# Refining a Nanobody Against a Thiamine-Binding Protein

The target was a thiamine-binding protein from Chloroflexota, a member of a family named for holding vitamin B1; the chain used here may be one domain of it.

Target sequence: MDPNRTVNIGIQVLPLTEEALPIIERAIATLQANAQLNSDLTVEVGPLETTIEGPFEAAFDAAKAAHLACIEAGADHVVTFIKIADGAGGSMTIEEKTARYRE

The site was a helical surface. One part offered R26, A29, T30, Q32, A33, N34, Q36 and L37; the other offered D61, K64, A65, L68, A69 and E72. It was therefore a mixed surface, with small and greasy patches edged by charged and polar side chains.

The binder was a nanobody, a single antibody domain that reaches its target mainly through three loops, CDR1 to CDR3. Its residues are numbered sequentially along the chain.

Starting binder sequence: QVQLQESGGGLVQAGSSLRLACAATGSTSNIEVMGWYRQAPGKQRGMVAIIKKNGSTNYADSVKGRFTISRDNAKNTVYLQMNSLKPEDTATYYCHAFDVIRYGNYYYADAYWGQGTQVTVSS

In silico complex, binder last:
Amino acid sequence: MDPNRTVNIGIQVLPLTEEALPIIERAIATLQANAQLNSDLTVEVGPLETTIEGPFEAAFDAAKAAHLACIEAGADHVVTFIKIADGAGGSMTIEEKTARYRE
Amino acid sequence: QVQLQESGGGLVQAGSSLRLACAATGSTSNIEVMGWYRQAPGKQRGMVAIIKKNGSTNYADSVKGRFTISRDNAKNTVYLQMNSLKPEDTATYYCHAFDVIRYGNYYYADAYWGQGTQVTVSS
């Protein structure tokens, strides 16, 4: 199994704290900066979750950083939902997954 | 921790040029990405141009060939040279930066925004 195969990760952070929005914003900023600093990553912020596309190790590290960013920002508790679309030859790209629903 | 201050906005006629500047002060050693975003009334804020510490850039399609972003890493200052200005470029221009904090194999980012500078292009 190639550890650098391209995957898609859906991530949603849920800080269980009184003022969650600034903490969610830091998690999103963390993901967006990862995509700007690593050309192998693509990040798309969606209405329900954020999608990370790229090599498995880098994409998962970005997702982990977003979760930990919530704790570093002062969240008492964080629940994070992570979905990984993966396979031996990689996953469908974000564009491939979404193209058939744009008709 | 990081403060961003824009300057250089104003009212100009179409076809004119302006140069925006944004100085970062405070804990600036880890500012990896700086850039410019703009927002016209009733519109969402959108990326205009970004530049990394290593000098690589990315531009919105609507400004390619007309706008140039540059960066002075020693001064933590980013510049936007805006040529061939059009009325459609009228907006509030915001300086933006990502401050990156690294811990081993992980890193986190904070986003910082300036207060904005108005650019108005009359026809």

In the starting model, CDR1 residues E32 and V33 lay against target L37, while CDR2 residues I50 and K52 met Q36. CDR3 did most of the work. F98 covered A29, Q32, A33 and Q36; Y106 met K64; Y107 met N34 and L37; Y108 spanned A65, L68, A69 and E72; and D110 formed a salt bridge with R26.

Every verdict on binding below is a prediction resting on how a modelled interface was judged; the structures were computed too, and nothing was measured. Each candidate was compared with the incumbent, the best design up to that point.

## 1. N105K/Y106E

Edited by N105K/Y106E, the binder was predicted to bind the target less strongly, and the incumbent stayed. Both positions sit in CDR3. N105 had made only marginal contact with target D61, while Y106 had hydrogen-bonded to K64 and rested against it. The model did not settle the new side chains reliably, so their contacts are unknown. Glutamate could in principle attract K64, but it lacks tyrosine's aromatic ring, and that may have mattered more.

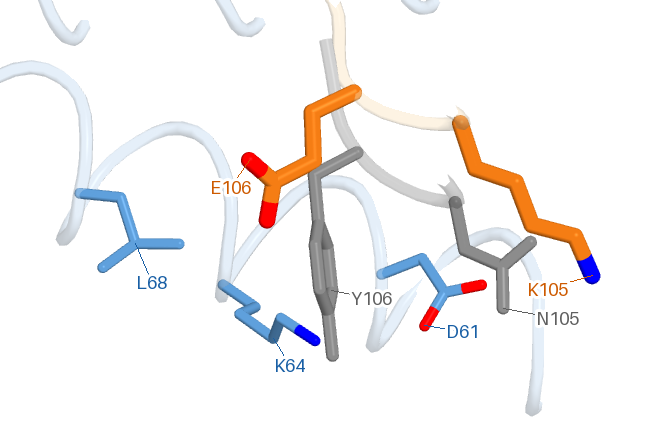
Close-up of N105K/Y106E near target residues D61, K64 and L68, with old side chains gray, new ones orange and the target's residues blue. The close-ups each come from a single predicted structure, whose polar contacts are dashed; the text goes by what most predictions agree on, which may be fewer bonds.

## 2. F98S/Y103H

Engineered into the incumbent, the F98S/Y103H mutations roughly preserved predicted binding, so nothing was carried forward. In CDR3, F98 had covered target residues A29, Q32, A33 and Q36; S98 kept only a hydrogen bond to Q36. Y103 had grazed E72, and H103 held nothing steadily. Elsewhere, binder residues V33 and H96 gained contacts with Q36, while K52 lost its hydrogen bond to that residue's backbone. The new polar contacts may have offset the lost aromatic cover.

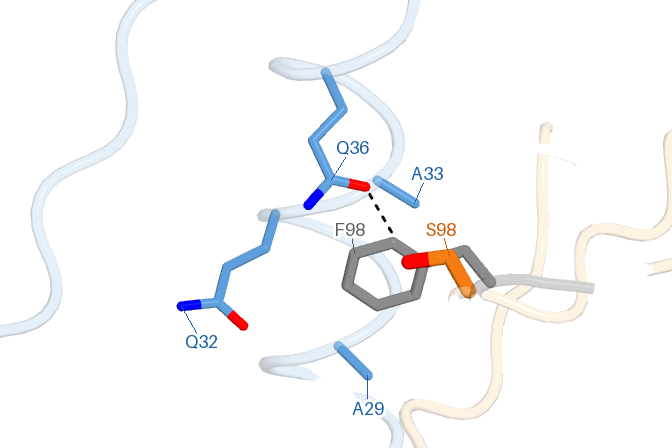
Close-up of F98S near target residues A29, Q32, A33 and Q36.

## 3. K53R/I101V

Basically, K53R/I101V pushed predicted binding upward, and the pair became the new incumbent. The contacts do not say why. Position 53, in CDR2, had no steady target contact as lysine and none as arginine. In CDR3, I101 had only skirted target R26, and V101 did not hold it either. Both swaps were conservative, one keeping a positive charge and the other a greasy side chain. Because they arrived together, neither can be credited alone.

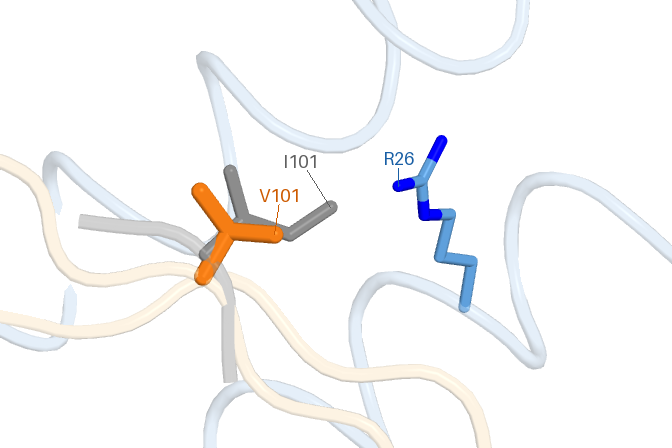
Close-up of I101V near target residue R26.

## 4. I50L/F98L/Y106H

Under I50L/F98L/Y106H, the modelled interface became much weaker, and the incumbent stayed. In CDR2, I50 had rested on target Q36, but L50 hardly reached it. In CDR3, L98 kept A29, Q32 and A33 but lost Q36. Y106 had by now covered K64, A65 and L68; H106 instead met D61 and A65, with a hydrogen bond to the backbone of D61. Binder residues V33 and Y37 also lost contacts, with L37 and Q36 respectively. Histidine is smaller and more polar than tyrosine, which may suit L68 poorly, though three changes share the blame.

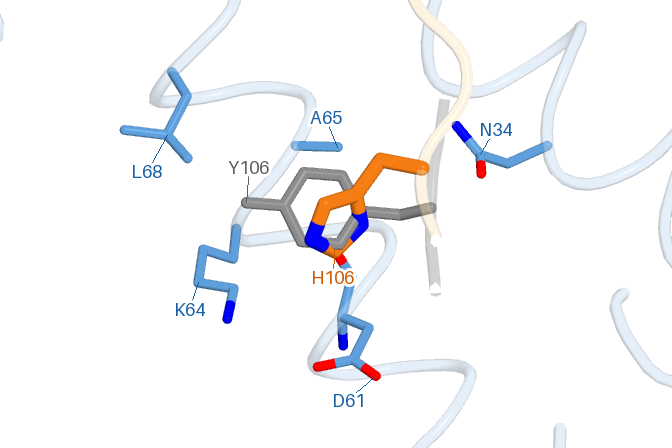
Close-up of Y106H near target residues N34, D61, K64, A65 and L68.

## 5. F98R/Y106V/Y108N

The predicted binding call for F98R/Y106V/Y108N against the target was a large loss, and the incumbent stayed. All three changes removed aromatic rings from CDR3. F98 had covered A29, Q32, A33 and Q36; Y106 had covered K64, A65 and L68; Y108 had spanned A65, L68, A69 and E72. No dependable placement emerged for the replacements. One likely problem is that arginine brought a charge to a spot where phenylalanine had rested on alanines, but the three effects cannot be separated.

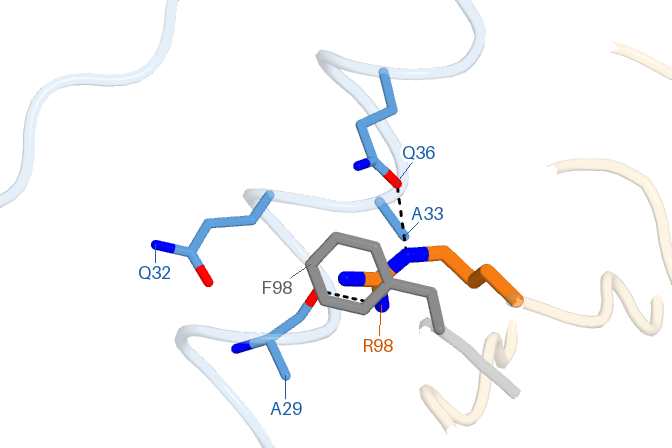
Close-up of F98R near target residues A29, Q32, A33 and Q36.

## 6. Y108P/A111Y

Model output for Y108P/A111Y: badly impaired predicted binding to the target. The incumbent stayed. Y108, in CDR3, had lain across target residues A65, L68, A69 and E72, while nearby A111 had only brushed A29. Neither new side chain was placed with confidence. Proline is smaller than tyrosine and has no aromatic ring, so it probably could not cover the same stretch. What Y111 contributed remains unclear.

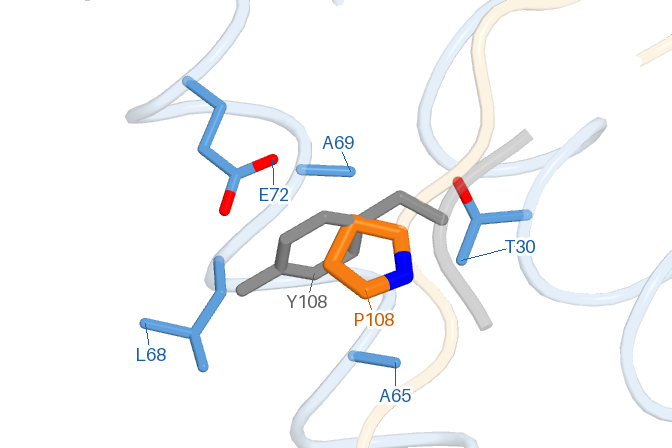
Close-up of Y108P near target residues T30, A65, L68, A69 and E72.

## 7. Y106K/D110N

Edited by Y106K/D110N, the binder was predicted to bind the target far less strongly, and the incumbent stayed. Y106 had covered target residues K64, A65 and L68. D110, near the end of CDR3, had both touched R26 and formed a salt bridge with it. The model gave no trustworthy position for either replacement. Asparagine carries no charge, so it cannot form that salt bridge, a plausible part of the loss. The share due to K106 was not isolated.

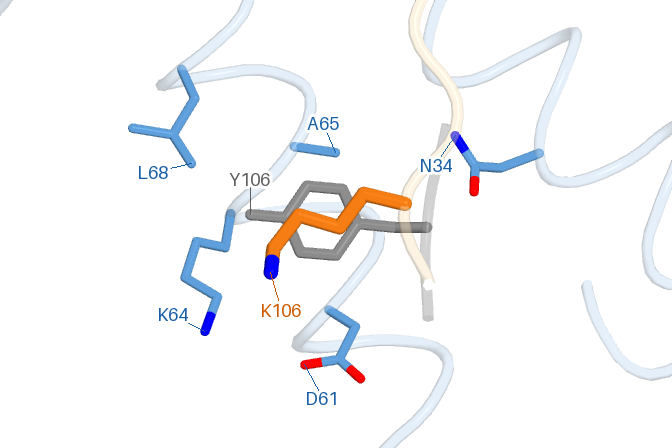
Close-up of Y106K near target residues N34, D61, K64, A65 and L68.

## 8. F98L/Y106F/Y108I

Engineered into the incumbent, the F98L/Y106F/Y108I mutations tightened predicted binding to the target, and all three were carried forward. The contacts shifted rather than simply growing. L98 kept only A33 of the four residues F98 had covered. F106 held K64, A65 and L68 and added D61. I108 gave up A65 and E72 but kept L68 and A69, while binder Y103 gained a hydrogen bond to E72. Phenylalanine is less polar than tyrosine, which may suit A65 and L68, but the trio was judged only as a set.

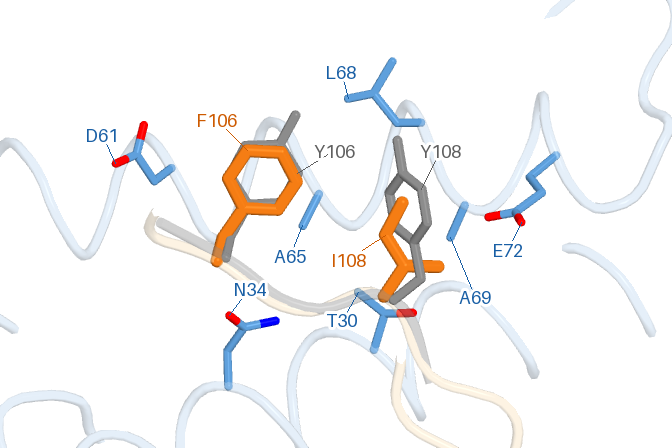
Close-up of Y106F/Y108I near target residues T30, N34, D61, A65, L68, A69 and E72.

## 9. S56G/D99S/V101I

Basically, S56G/D99S/V101I pushed predicted binding nowhere much, and the incumbent stayed. Position 56 lies in CDR2, and positions 99 and 101 in CDR3. None had a steady target contact before or after the change, which fits the small effect. The one recorded loss was indirect: the side chain of binder K52 no longer hydrogen-bonded to the backbone of target Q36. That bond alone therefore does not appear decisive.

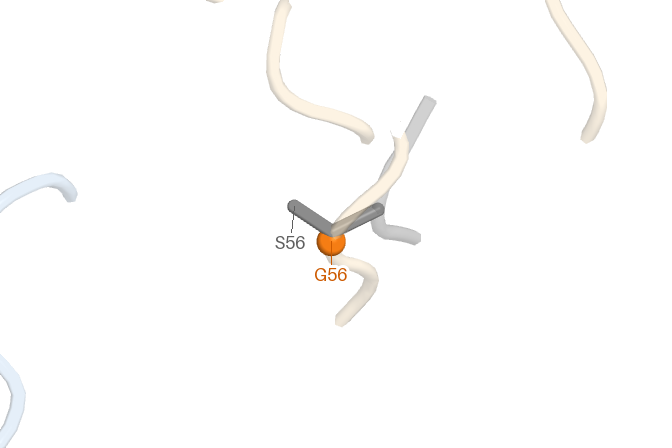
Close-up of S56G, with no target residue close enough to be drawn.

## 10. F106W/Y107L

Under F106W/Y107L, the modelled interface became weaker, and the incumbent stayed. On paper, little was lost. W106 still covered target residues D61, K64, A65 and L68, just as F106 had. L107 kept its backbone hydrogen bond to N34 and its contacts with N34 and L37, and even added A33. The contacts therefore do not explain the decline. It is a useful caution: touching the same residues does not guarantee an equally good predicted fit.

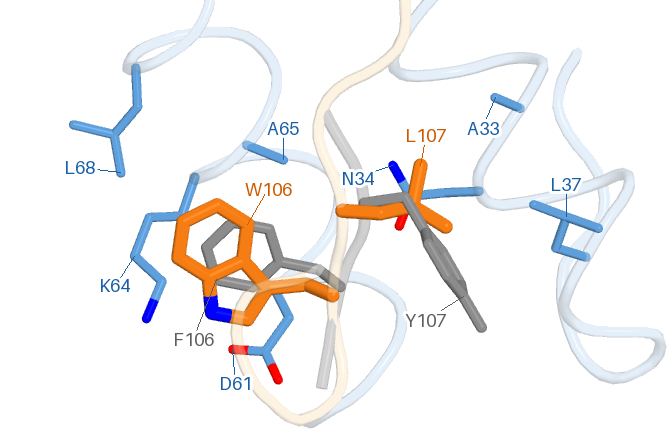
Close-up of F106W/Y107L near target residues A33, N34, L37, D61, K64, A65 and L68.

## 11. V101I/I108Y

The predicted binding call for V101I/I108Y against the target was a large loss, and the incumbent stayed. Position 101 touched nothing steadily in either form. Y108 reached more of the target than I108 had, regaining A65 and E72 alongside L68 and A69, and binder A109 met A29. But Y103 lost its hydrogen bond to E72, and F106 let go of L68. The larger tyrosine may have disturbed these neighbours, though the two mutations were not tested apart here.

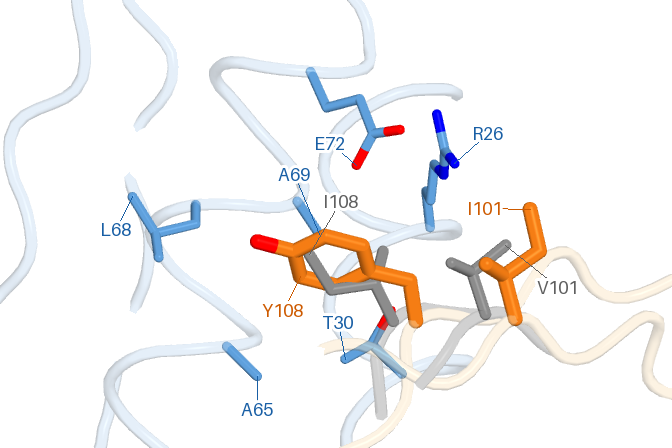
Close-up of V101I/I108Y near target residues R26, T30, A65, L68, A69 and E72.

## 12. V33Y/F106Y

Model output for V33Y/F106Y: severely impaired predicted binding to the target. The incumbent stayed. In CDR1, Y33 kept V33's contact with target L37 and added Q36. In CDR3, Y106 covered the same four residues as F106. The losses came in CDR2, where I50 left Q36 and K52 lost both its hydrogen bond to the backbone of Q36 and its contact with L37. Tyrosine is much bulkier than valine, so Y33 may have crowded them out, but the effect of F106Y is mixed in.

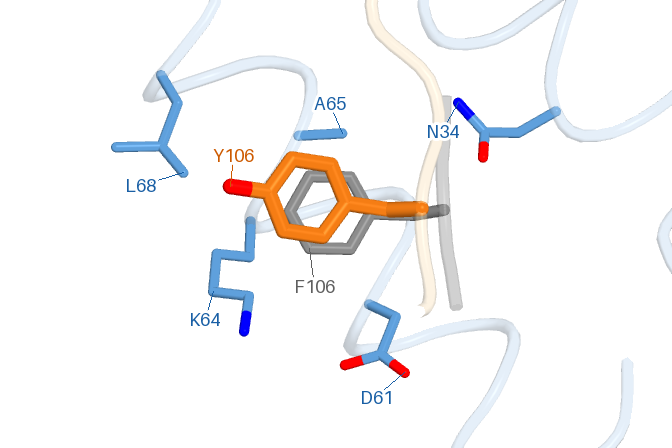
Close-up of F106Y near target residues N34, D61, K64, A65 and L68.

## 13. I50H/A109D

Edited by I50H/A109D, the binder was predicted to bind the target much less strongly, and the incumbent stayed. I50, in CDR2, had rested on target Q36. A109, in CDR3, had used its backbone to hydrogen-bond to T30. Neither replacement was placed reliably, so the fate of those contacts is unknown. Both mutations put a more polar side chain where a greasy or small one had sat, and that may be why the pair fared badly.

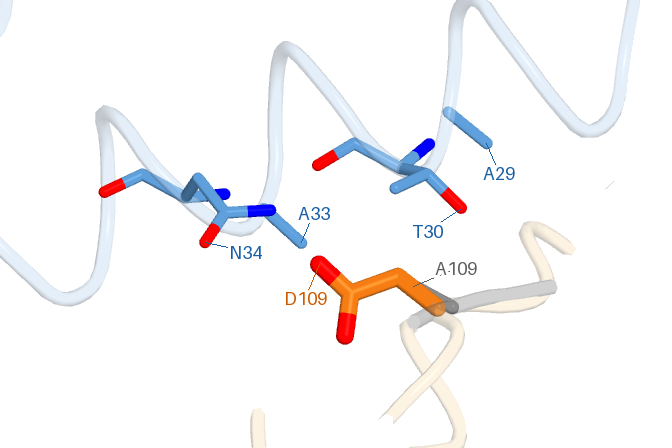
A109D laid onto the earlier design's pose, near target residues A29, T30, A33 and N34.

## 14. N105R/Y107G

Engineered into the incumbent, the N105R/Y107G mutations greatly loosened predicted binding to the target, and neither was kept. R105 looked productive, forming salt bridges with target residues E57 and D61 where N105 had made only marginal contact with D61. G107 kept the backbone hydrogen bond to N34 but lost the side-chain contacts with N34 and L37. Glycine has no side chain to cover them, and the added charge pairs apparently did not compensate.

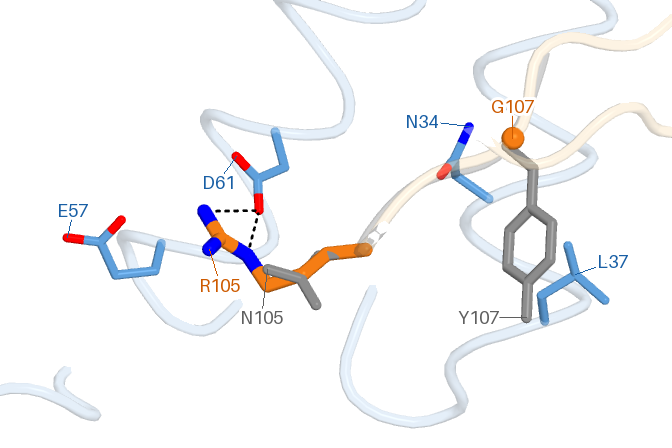
Close-up of N105R/Y107G near target residues N34, L37, E57 and D61.

## 15. N105R/F106N

Basically, N105R/F106N pushed predicted binding sharply downward, and the incumbent stayed. R105 again formed a salt bridge, this time with target D61 alone. N106 met N34 and D61 but gave up K64, A65 and L68, although binder Y103 moved onto L68. Asparagine is smaller and more polar than phenylalanine, so it was probably a poor substitute beside A65 and L68.

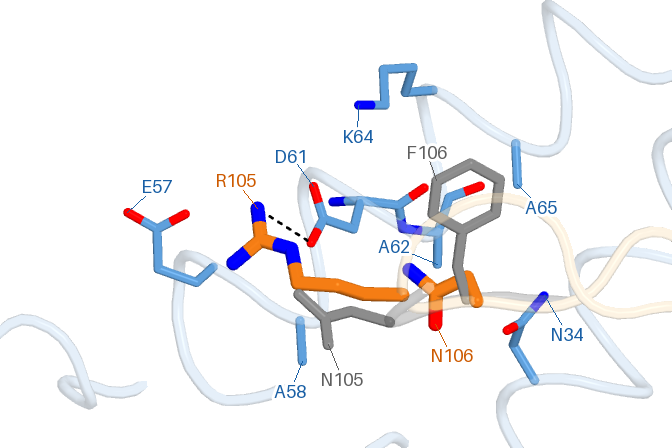
Close-up of N105R/F106N near target residues N34, E57, A58, D61, A62, K64 and A65.

## 16. S56G/L98F

Under S56G/L98F, the modelled interface became far stronger, and both mutations were carried forward. Position 56 still touched nothing on the target. F98, the residue the starting binder had carried, covered A29, Q32, A33 and Q36, where L98 had met only A33. This came despite two losses: K52's hydrogen bond to the backbone of Q36 and V100's contact with L37. The broad, flat aromatic ring is the likelier source of the gain, but S56G was not separated from it here.

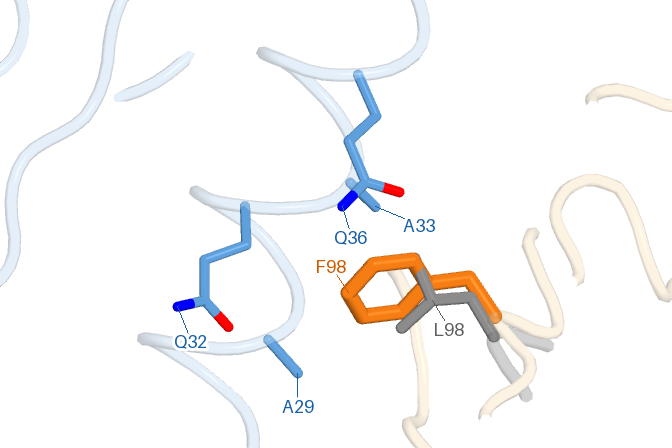
Close-up of L98F near target residues A29, Q32, A33 and Q36.

## 17. V33E/F98W/D110N

The predicted binding call for V33E/F98W/D110N against the target was a large loss, and the incumbent stayed. V33 had rested on L37, F98 had covered A29, Q32, A33 and Q36, and D110 had paired with R26. No reliable arrangement emerged for the new side chains. Removing the negative charge at 110 rules out its salt bridge with R26, which may be part of the cause. How much E33 or W98 added cannot be told.

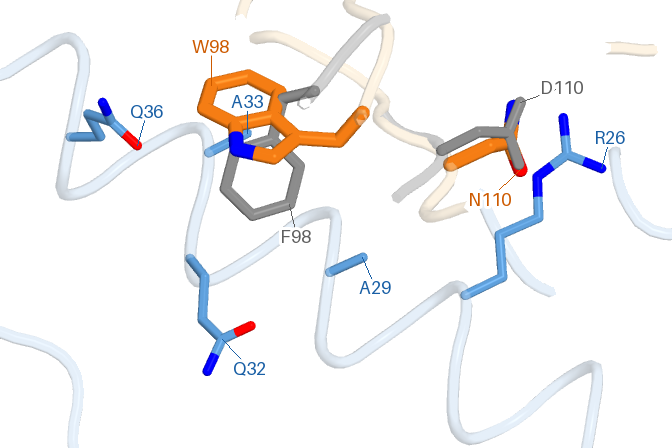
Close-up of F98W/D110N near target residues R26, A29, Q32, A33 and Q36.

## The final design

The best design overall was the incumbent left standing by candidate 16. It differed from the starting binder by K53R, S56G, I101V, Y106F and Y108I, and its predicted binding was far stronger than the start's.

Final binder sequence: QVQLQESGGGLVQAGSSLRLACAATGSTSNIEVMGWYRQAPGKQRGMVAIIKRNGGTNYADSVKGRFTISRDNAKNTVYLQMNSLKPEDTATYYCHAFDVVRYGNFYIADAYWGQGTQVTVSS

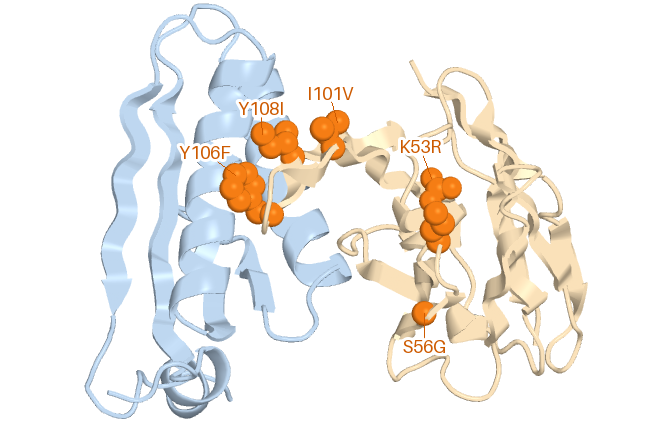
The whole final complex, target pale blue and binder pale orange, with the side chains that differ from the start as orange spheres.

## What this target wants from a binder

The predictions favored a CDR3 that lays greasy side chains over the helices and anchors its end with a charge. At position 98, phenylalanine looked best, covering A29, Q32, A33 and Q36. Leucine appeared in both a better and a far worse combination, serine in a neutral one, and arginine and tryptophan only in large losses.

Position 106 favored phenylalanine against D61, K64, A65 and L68. Small, polar or charged replacements all appeared in losing sets, and so did tryptophan, despite matching contacts. At 107, tyrosine is the safest choice: both leucine and glycine came with losses. At 108, isoleucine over L68 and A69 served the improved designs, while returning to tyrosine coincided with a large loss.

D110 is worth keeping for R26, since both sets containing asparagine there fell sharply. Small A109 also seems worth preserving beside T30, as do V33 near L37 and I50 near Q36, though their replacements were always tested in company.

The main things to avoid are trading greasy cover for charge and counting contacts as if each were worth the same. Arginine at 105 gained salt bridges, yet both sets containing it lost heavily. Positions 53, 56 and 101 touched nothing steadily in the final design; changes there accompanied gains, but the contacts cannot say why.